Target, a ribonucleoside-diphosphate reductase from a marine sediment metagenome (possibly one domain of it): MASKTVRPKVTTGSTIRKVTGCGKLYVTVNRDNNGRNPIEVLARLGKAGGCTHCQNEALTRAITMGLKYGAPAQEFVDELIGLQCPSPSMWPEAERTLSCPDAIAQALKECMNEDNKV

Starting antibody Fv: VH: EVQLQESGPGLVKPSETLSLTCTVSGDSVRLYDNNWIRQPPGRALEWMGYINTLGGTAYSLSLRSRITISRDTSKNQYSLRLSSVTAADTAMYYCALRDIQMNAFVYWGQGTTVTVSS VL: DIVLTQSPSSLSASVGDRVTITCRASESLYDGIVNDLHWFQQKPGKAPKLLIYLNSNLFSGVPSRFSGSGSGTDFTLTISSLQPEDFATYYCQQTHGYPWTFGQGTKLEIK

This is the structural model for those sequences.
């Protein structure tokens, strides 16, 4: 029976902007009190049509719940990275995103790679 | 305190390759997009390109066929190569670090003048 | 390419004056959350210094007499009370679309 990690009153986090085919997606990854483990992912898409906004919120709420129950953040990256939608953002190649879920995975991965820099 | 210093030859002959190095102290180059920006005499600043936190590059379309930006993280340096130079490439060259959160060039080198002349 | 057109190209003003400089973008810089427009000050022979990022945020250490406003395609840098050290060339710059571009500059001369 897994217990849920309690969100601390004060979190530290990073916001990373990703360009997607539906607009610019702002992904925030907040960490626990010790600043080490991701416990919350938020995504805000600019002026995008209805369902995309809702689906990104639903996805990030699900990721956040899993993180609070102890799922490794890397597992979410592995499940979401490279997912394609009909409207990818391909240019420049260095900033390529294949979907909003792919962009969220990329942002989460980038935040995890920066853990040793705090 | 983050500091940047450009280095390289100040005089380059036409058709040769311009090479510059930016040495960064006070923080890791891996935390920023590492940019090169130039300013021809009496003219506007021109963004040339960057290497991002993951090692991917993006270049101005006008320079794309002639430019390479690379990073040596062990030396905390990044470099510019611009091939086939002409007099039009005479400029002050700046290295600059873009902060991801602010989306802006927050740290700049002092600049180095490169003259392309026979 | 997104073209940034500044107005005026140059101006003279006295210490204590309120100065405004405009920047017009060839397409909207608003992404639904922020405007990707930044302002820089450059003195002769020196690197640019960031003043304002994302249109309206004052960069650390920049005097509060500097402010940015506007949205979409039309942006304004305001210096509320001009000081002698404010003579410089001012640039707007966008990070909304590649290639990132700068305005042509506005030279501010102090009488």
């Amino acid at each position: 029976m897994a217990s849920k990690t309690v969100r601390p009153k004060v979190t530290t986090g990073s916001t990373i902007r990703k360009v997607t085919g539906c607009g610019k997606l702002y992904v925030t990854v907040n960490r626990d009190n010790n600043g080490r483990n991701p416990i919350e992912v938020l995504a805000r898409l600019g002026k995008a049509g209805g369902c995309t906004h809702c689906q990104n919120e639903a996805l990030t709420r699900a990721i956040t719940m899993g993180l609070k129950y102890g799922a490794p953040a890397q597992e979410f990256v592995d499940e979401l990275i490279g997912l394609q939608c009909p409207s990818p953002s391909m240019w420049p190649e260095a900033e390529r995103t294949l979907s909003c879920p792919d962009a969220i995975a990329q942002a989460l991965k980038e935040c995890m790679n920066e853990d040793n820099k705090v | 305190e983050v500091q940047l210093q450009e280095s390289g030859p100040g005089l380059v002959k036409p058709s040769e390759t311009l090479s510059l190095t930016c040495t960064v102290s006070g923080d890791s180059v891996r935390l920023y997009d590492n940019n090169w920006i130039r300013q021809p005499p009496g003219r506007a600043l021109e963004w040339m390109g960057y290497i991002n936190t993951l090692g991917g590059t993006a270049y101005s379309l006008s320079l794309r066929s002639r430019i390479t930006i690379s990073r040596d993280t062990s030396k905390n340096q990044y470099s510019l190569r611009l091939s086939s130079v002409t007099a039009a490439d005479t400029a002050m060259y700046y290295c600059a670090l873009r902060d991801i959160q602010m989306n802006a060039f927050v740290y700049w080198g002092q600049g180095t003048t490169v003259t392309v002349s026979s | 390419d997104i073209v940034l057109t500044q107005s005026p190209s140059s101006l003279s003003a006295s210490v204590g004056d309120r100065v405004t400089i405009t920047c017009r973008a060839s397409e909207s810089l608003y992404d639904g959350i922020v405007n990707d427009l930044h302002w820089f000050q450059q003195k002769p022979g020196k690197a640019p210094k960031l003043l304002i990022y994302l249109n309206s945020n004052l960069f650390s250490g920049v005097p509060s007499r500097f402010s940015g406003s506007g949205s979409g395609t039309d942006f304004t840098l305001t210096i509320s009370s001009l000081q002698p050290e404010d003579f410089a060339t001012y640039y707007c710059q966008q990070t909304h679309g590649y290639p990132w571009t700068f305005g042509q500059g506005t030279k501010l001369e102090i009488k």

Antibody residues carry the prefix H: or L: and are numbered sequentially along each chain. Residues without a prefix belong to the target.

The site spanned strands bearing Thr15, Arg17, Lys24 and Tyr26, a loop from Pro92 to Glu95, and a helix bearing Glu110 and Glu114 that led into the C-terminal Lys117 and Val118. At the start, the light chain and CDR-H3 lay against the strands, CDR-H2 met the loop and helix, and CDR-H1 reached Lys117.

Nothing was measured in a lab: all structures were computed, and each effect was judged by a prediction model's score for the interface. Each candidate was built on and compared with the template, the best design up to that point.

## Candidate 1: H:Y50D + L:I33P + L:Y98F

These three substitutions gave a large predicted loss, and the model could not place the antibody with confidence. In the template, H:Tyr50 in CDR-H2 hydrogen-bonded to Glu95, L:Ile33 in CDR-L1 packed against Tyr26, Arg44 and Gly46, and L:Tyr98 in CDR-L3 rested on Trp91 and Pro92. Aspartate may have been repelled by Glu95, and proline may have distorted CDR-L1, but neither was tested alone.

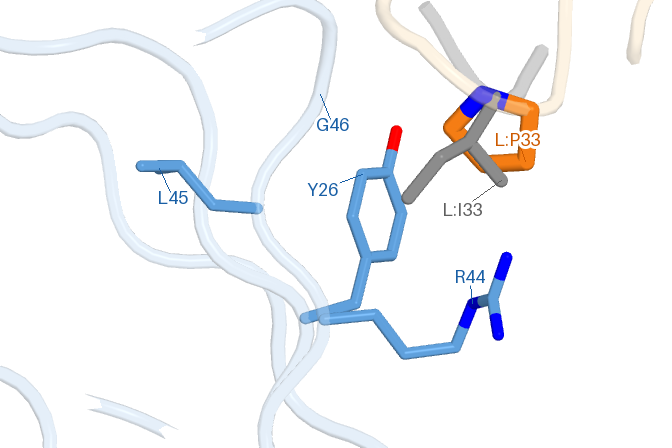
L:I33P laid onto the template's pose near Tyr26, Arg44, Leu45 and Gly46, with the old side chain gray, the new one orange and target residues blue. Each close-up shows one of several predicted models, with close polar atoms joined by dashes; the text counts only contacts that most of the models share.

## Candidate 2: H:G56A

H:G56A left predicted affinity about level, and the template stayed. The CDR-H2 glycine had only grazed Ala94, whereas alanine packed against Glu93 and Ala94, and its neighbors added contacts to Ala94. Hydrogen bonds to Glu95 and Thr15 and a salt bridge to Arg17 disappeared elsewhere, perhaps cancelling the benefit.

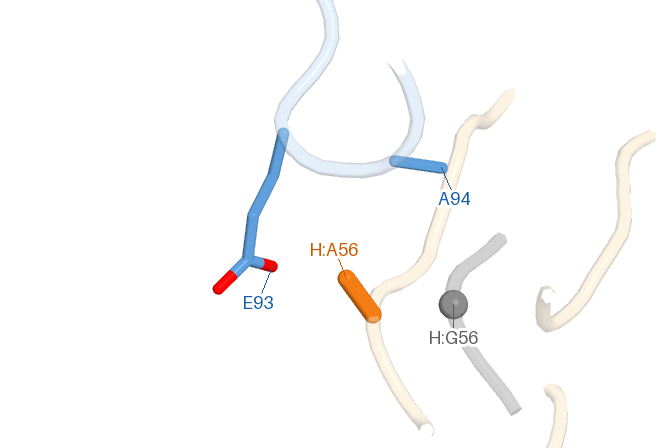
H:G56A beside Glu93 and Ala94.

## Candidate 3: H:N103L

With H:N103L, predicted affinity rose sharply, and this became the template. The CDR-H3 asparagine had hardly reached Arg17, while leucine packed against it. Arginine has a hydrocarbon stem below its charged tip, so a nonpolar partner plausibly suited it. H:Leu31 also gained packing on Asn113, and H:Tyr50 and H:Asn52 on Ala94, although hydrogen bonds to Glu95 and Lys24 and a contact with Trp91 were lost.

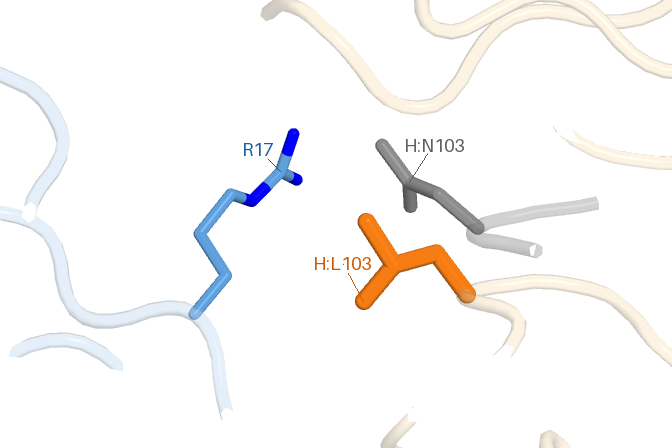
H:N103L beside Arg17.

## Candidate 4: H:N52S + H:L54W + H:T57L

This CDR-H2 trio was superior by the score, and all three substitutions were carried forward. H:Trp54 kept leucine's packing on Gln106, Lys109 and Glu110, extended it to Ile81 and added a hydrogen bond to Glu110. An indole offers both a broad face and an NH donor, making it a plausible, though unisolated, source of the gain.

H:Ser52 still packed on Ala94 but lacked asparagine's bond to its backbone. H:Leu57 gave up threonine's side-chain bond to Glu93 while preserving the backbone bonds to Glu93 and Ala94. Lys117 traded its salt bridge with H:Asp27 for one with H:Asp99 and gained packing from H:Tyr32.

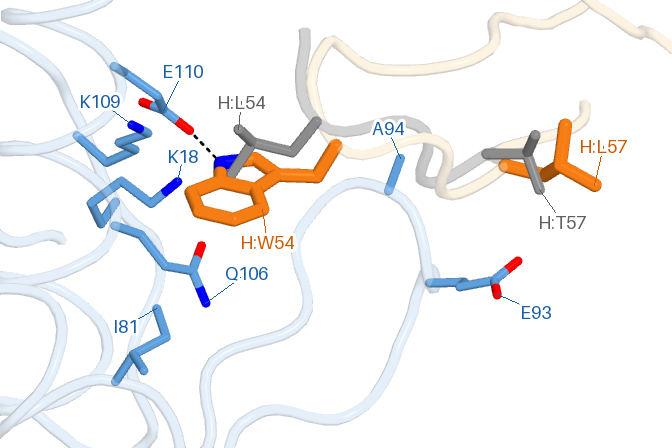
H:L54W and H:T57L among Ile81, Glu93, Ala94, Gln106, Lys109 and Glu110.

## Candidate 5: H:Q101K

The score barely distinguished H:Q101K from the template, which was retained. In CDR-H3, glutamine had hydrogen-bonded to Ser14, Glu114 and the Thr15 backbone. Lysine replaced this network with a salt bridge to Glu114, and Lys117 switched back from H:Asp99 to H:Asp27. The new charge pair seemed worth about as much as the neutral bonds it displaced.

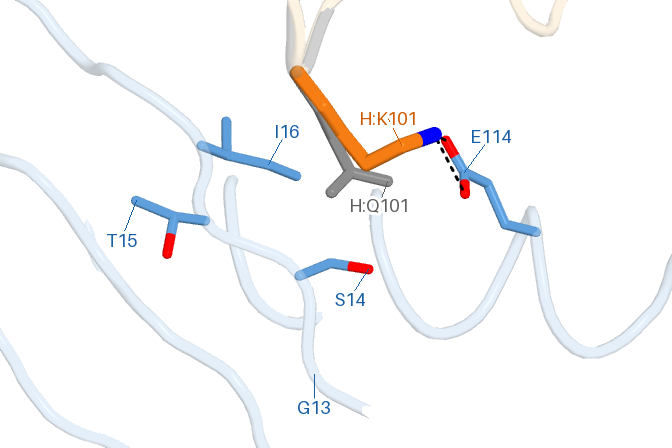
H:Q101K near Ser14, Thr15, Ile16 and Glu114.

## Candidate 6: H:G26A + L:H96N

Together these produced a predicted gain, and the pair entered the template. The contacts at the two positions did not explain it: H:Ala26 in CDR-H1 brushed Val118 as glycine had, and L:Asn96 in CDR-L3 repeated histidine's backbone and side-chain bonds to Lys24. Nearby, H:Asp27 gained a bond to the Val118 backbone and H:Leu31 packed on Asn116, so CDR-H1 may have settled better against the target's tail.

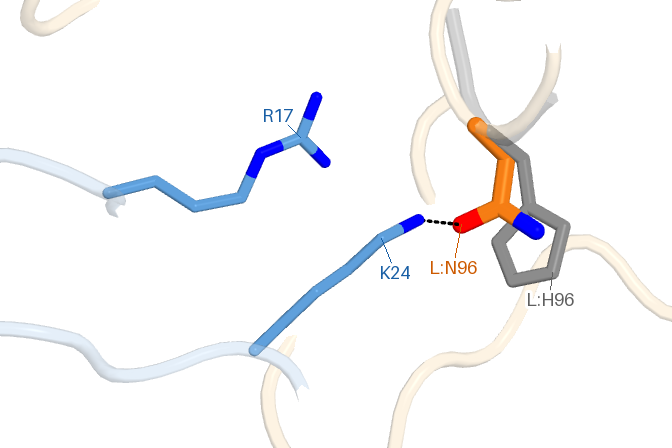
L:H96N beside Arg17 and Lys24.

## Candidate 7: H:Y32D

Predicted affinity fell steeply with H:Y32D. The CDR-H1 tyrosine had packed against Lys117. Aspartate, despite its complementary charge, made no lasting target contact, and H:Asp27 lost its hold on Lys117 and Val118. The lysine appeared to be better served here by a ring to lie against than by a short acid.

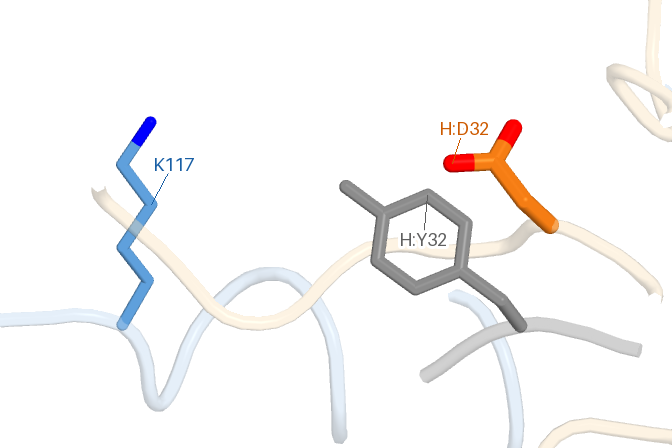
H:Y32D beside Lys117.

## Candidate 8: H:L57I

H:L57I was neutral by the score and was not adopted. Isoleucine made the same hydrogen bonds to Glu93 and Ala94 as leucine. All of them used the CDR-H2 backbone, which probably explained why side-chain branching mattered little.

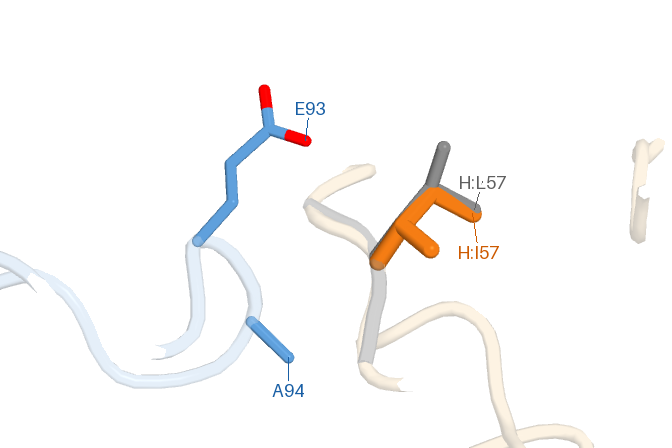
H:L57I beside Glu93 and Ala94.

## Candidate 9: H:L31E

H:L31E was inferior to the template by the score. Leucine in CDR-H1 had packed against Asn113, Asn116 and Lys117 at the end of the helix, whereas glutamate found no stable partner. H:Asp27 again let go of Lys117 and Val118. Although these target residues are polar, they seemed to prefer nonpolar cover to a carboxylate, which is costly to strip of water.

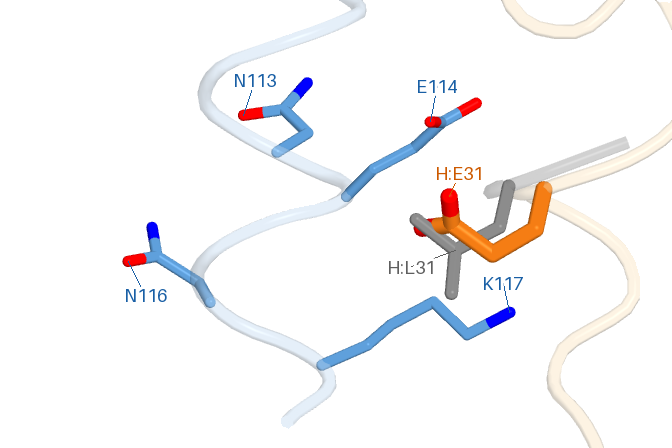
H:L31E near Asn113, Glu114, Asn116 and Lys117.

## Candidate 10: L:D36S

Predicted affinity held steady with L:D36S, so the template stood. In CDR-L1, serine replaced aspartate's salt bridge to Arg17 with a hydrogen bond, and the bridge from L:Asp31 to Arg17 also vanished. Losing both at no evident cost suggested that Arg17 did not strictly need an acidic partner.

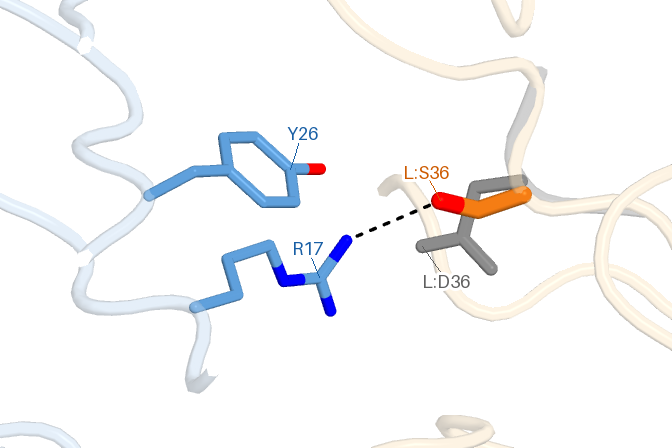
L:D36S near Arg17 and Tyr26.

## Candidate 11: H:G56A + H:L57I + L:D31E

The combination brought a predicted loss. L:Asp31 had bridged to Arg17, packed on Lys24 and Tyr26, and hydrogen-bonded to Tyr26. The longer glutamate engaged only Lys24, through packing and a salt bridge. H:Ala56 packed on Glu93 and Ala94, but H:Ile57 kept only the backbone bond to Ala94.

Each heavy-chain substitution had been neutral alone, H:G56A on an earlier template. That cast suspicion on L:D31E, though the two neighbors may also have interfered with each other.

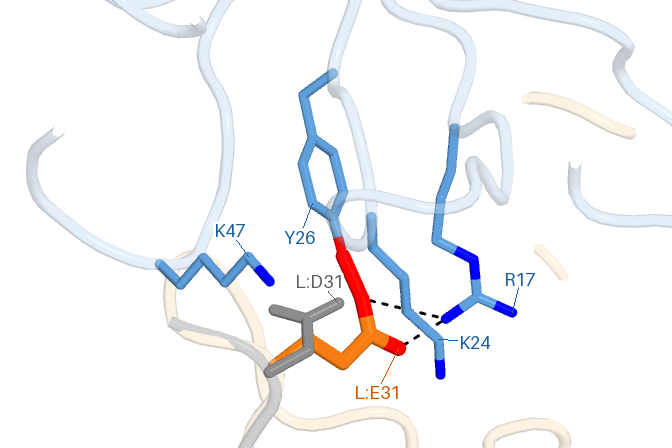
L:D31E near Arg17, Lys24, Tyr26 and Lys47.

## Candidate 12: H:Y32D + L:D31A + L:I33Y

This set was far inferior by the score and yielded no reliable docked arrangement. H:Y32D, which removed the ring against Lys117, had already caused a large predicted loss alone. Alanine could not supply L:Asp31's polar bonds, and tyrosine may have been too bulky for L:Ile33's place against Tyr26, Arg44 and Gly46. Their separate costs remained unknown.

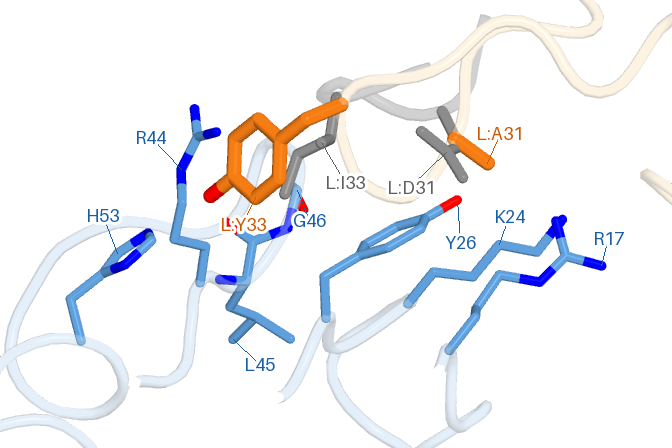
L:D31A and L:I33Y laid onto the template's pose near Arg17, Lys24, Tyr26, Arg44 and Gly46.

## Candidate 13: L:Y98R

L:Y98R alone caused a large predicted loss, leaving the antibody's position uncertain. The CDR-L3 tyrosine had packed on Pro92 and Glu95 and hydrogen-bonded to Glu95. Arginine might in principle have paired with that glutamate, but it probably could not replace a rigid ring against proline. The hydroxyl's importance stayed open, since phenylalanine had been tried only alongside other substitutions.

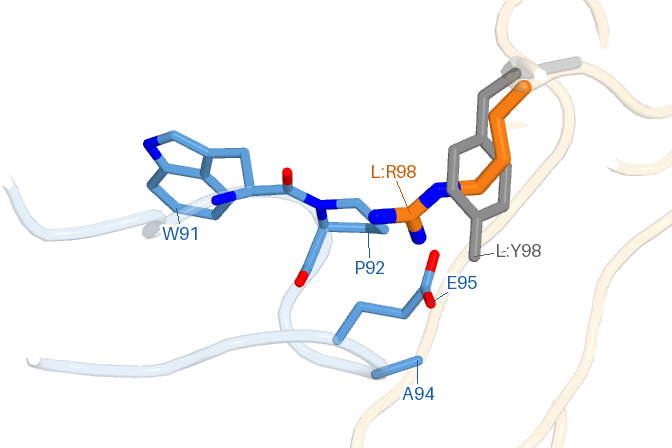
L:Y98R laid onto the template's pose near Trp91, Pro92, Ala94 and Glu95.

## Candidate 14: H:S52D + H:I100R + H:L103Q

Predicted affinity dropped a long way with these three. H:Ile100 in CDR-H3 had packed against Ile16, Glu110 and Glu114. Arginine formed a salt bridge to Glu110 but lost the other two contacts and brought its charge close to Lys18. H:Trp54 also lost its bond to Glu110 and its packing on Gln106.

H:Asp52 still packed on Ala94, and H:Gln103 both packed on and hydrogen-bonded to Arg17. The new polar bonds apparently did not repay the disruption, though no single substitution could be blamed.

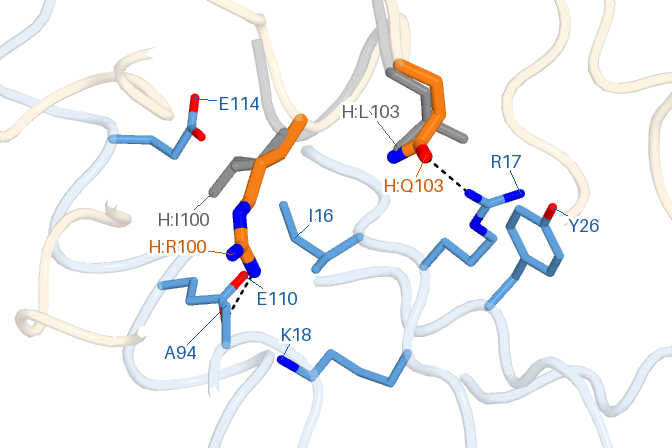
H:I100R and H:L103Q among Ile16, Arg17, Lys18, Glu110 and Glu114.

## Candidate 15: H:G56Y + H:L57P + H:D99L

The result for this trio was a predicted loss. H:Tyr56 and H:Pro57 both packed on Glu93, but proline, which has no backbone NH, retained only the bond to Ala94. In CDR-H3, H:Leu99 relieved aspartate's like-charge approach to Glu114 at the price of the Lys117 salt bridge, and made no persistent contact itself. H:Asp27 also left the tail. Weakening at either the loop or the tail could have been responsible.

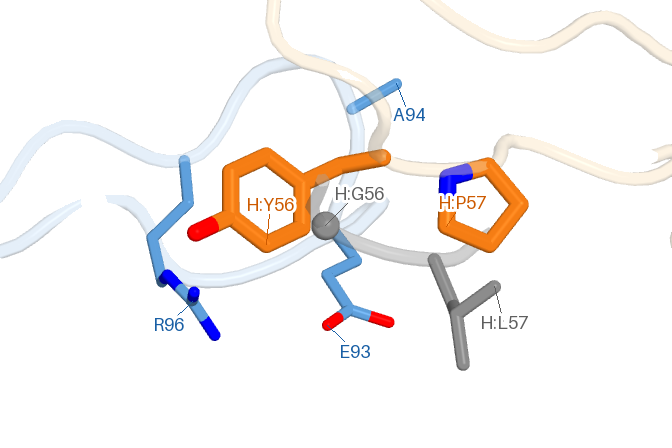
H:G56Y and H:L57P near Glu93, Ala94 and Arg96.

## Candidate 16: L:V34I

L:V34I made no appreciable difference to predicted affinity and was set aside. Isoleucine in CDR-L1 packed on Tyr26 as valine had, and its extra carbon found no new partner. The salt bridge from L:Asp31 to Arg17 dropped out, again with little apparent effect.

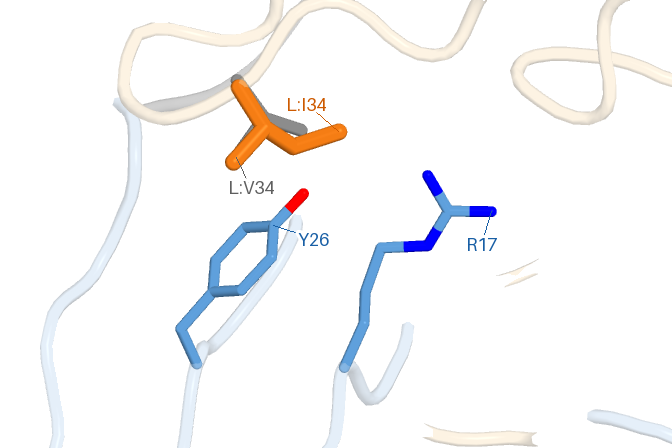
L:V34I near Arg17 and Tyr26.

## Candidate 17: H:D27V + H:L31F + H:Y50A

By the score, this candidate was greatly inferior. H:Val27 lost aspartate's packing on Lys117 and Val118 and its bond to the Val118 backbone, while H:Ala50 no longer reached Ala94. H:Phe31 preserved leucine's contacts with Asn113, Asn116 and Lys117, and H:Ile100 slipped off Glu114. The two substitutions that shed contacts were the likelier causes, but neither was isolated.

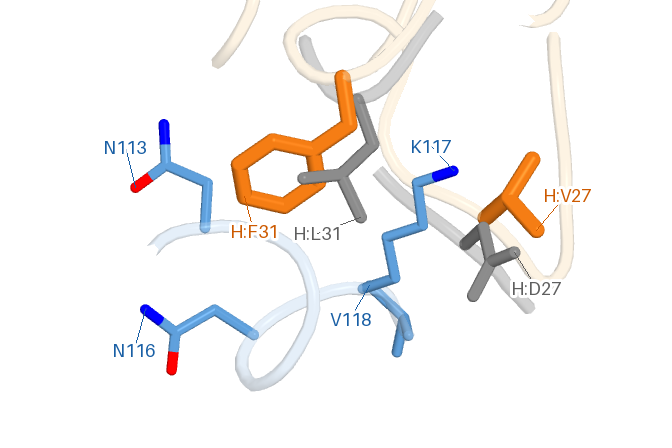
H:D27V and H:L31F near Asn113, Asn116, Lys117 and Val118.

## The final design

Candidate 6 was the best overall, carrying H:G26A + H:N52S + H:L54W + H:T57L + H:N103L + L:H96N. It had a confidently modelled interface and was far superior to the start by the score.

Final sequence: VH: EVQLQESGPGLVKPSETLSLTCTVSADSVRLYDNNWIRQPPGRALEWMGYISTWGGLAYSLSLRSRITISRDTSKNQYSLRLSSVTAADTAMYYCALRDIQMLAFVYWGQGTTVTVSS VL: DIVLTQSPSSLSASVGDRVTITCRASESLYDGIVNDLHWFQQKPGKAPKLLIYLNSNLFSGVPSRFSGSGSGTDFTLTISSLQPEDFATYYCQQTNGYPWTFGQGTKLEIK

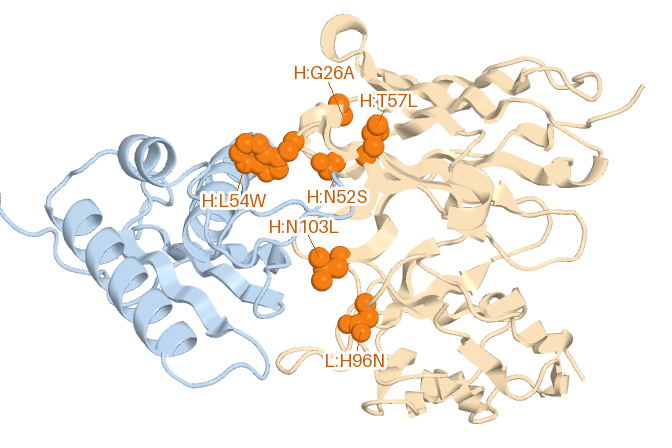
The whole final complex, with the target pale blue, the antibody pale orange and side chains that differ from the start shown as orange spheres.

## What the predictions favored

The predictions favored nonpolar and aromatic packing, even against charged target residues. Single substitutions gave the firmest evidence: leucine at H:103 against Arg17, tyrosine at H:32 against Lys117, leucine at H:31 against the end of the helix, and tyrosine at L:98 against Pro92 and Glu95.

Grouped substitutions gave weaker support for tryptophan at H:54 and isoleucine at H:100 along the helix, tyrosine at H:50 on Ala94, and isoleucine at L:33 on Tyr26. They also pointed to aspartate at L:31 for bonding to Tyr26, aspartate at H:27 for holding the tail, and a backbone at H:57 free to bond with Glu93 and Ala94. Alanine at H:56, isoleucine at H:57 or L:34, lysine at H:101 and serine at L:36 were each tolerated alone.

The main thing to avoid was trading a packed side chain for a charge because an opposite charge lay nearby, which gave predicted losses at H:31, H:32 and L:98. Proline at H:57 or L:33 appeared only in combinations with predicted losses. On this target, the predictions favored keeping the packing and backbone hydrogen bonds intact over adding salt bridges.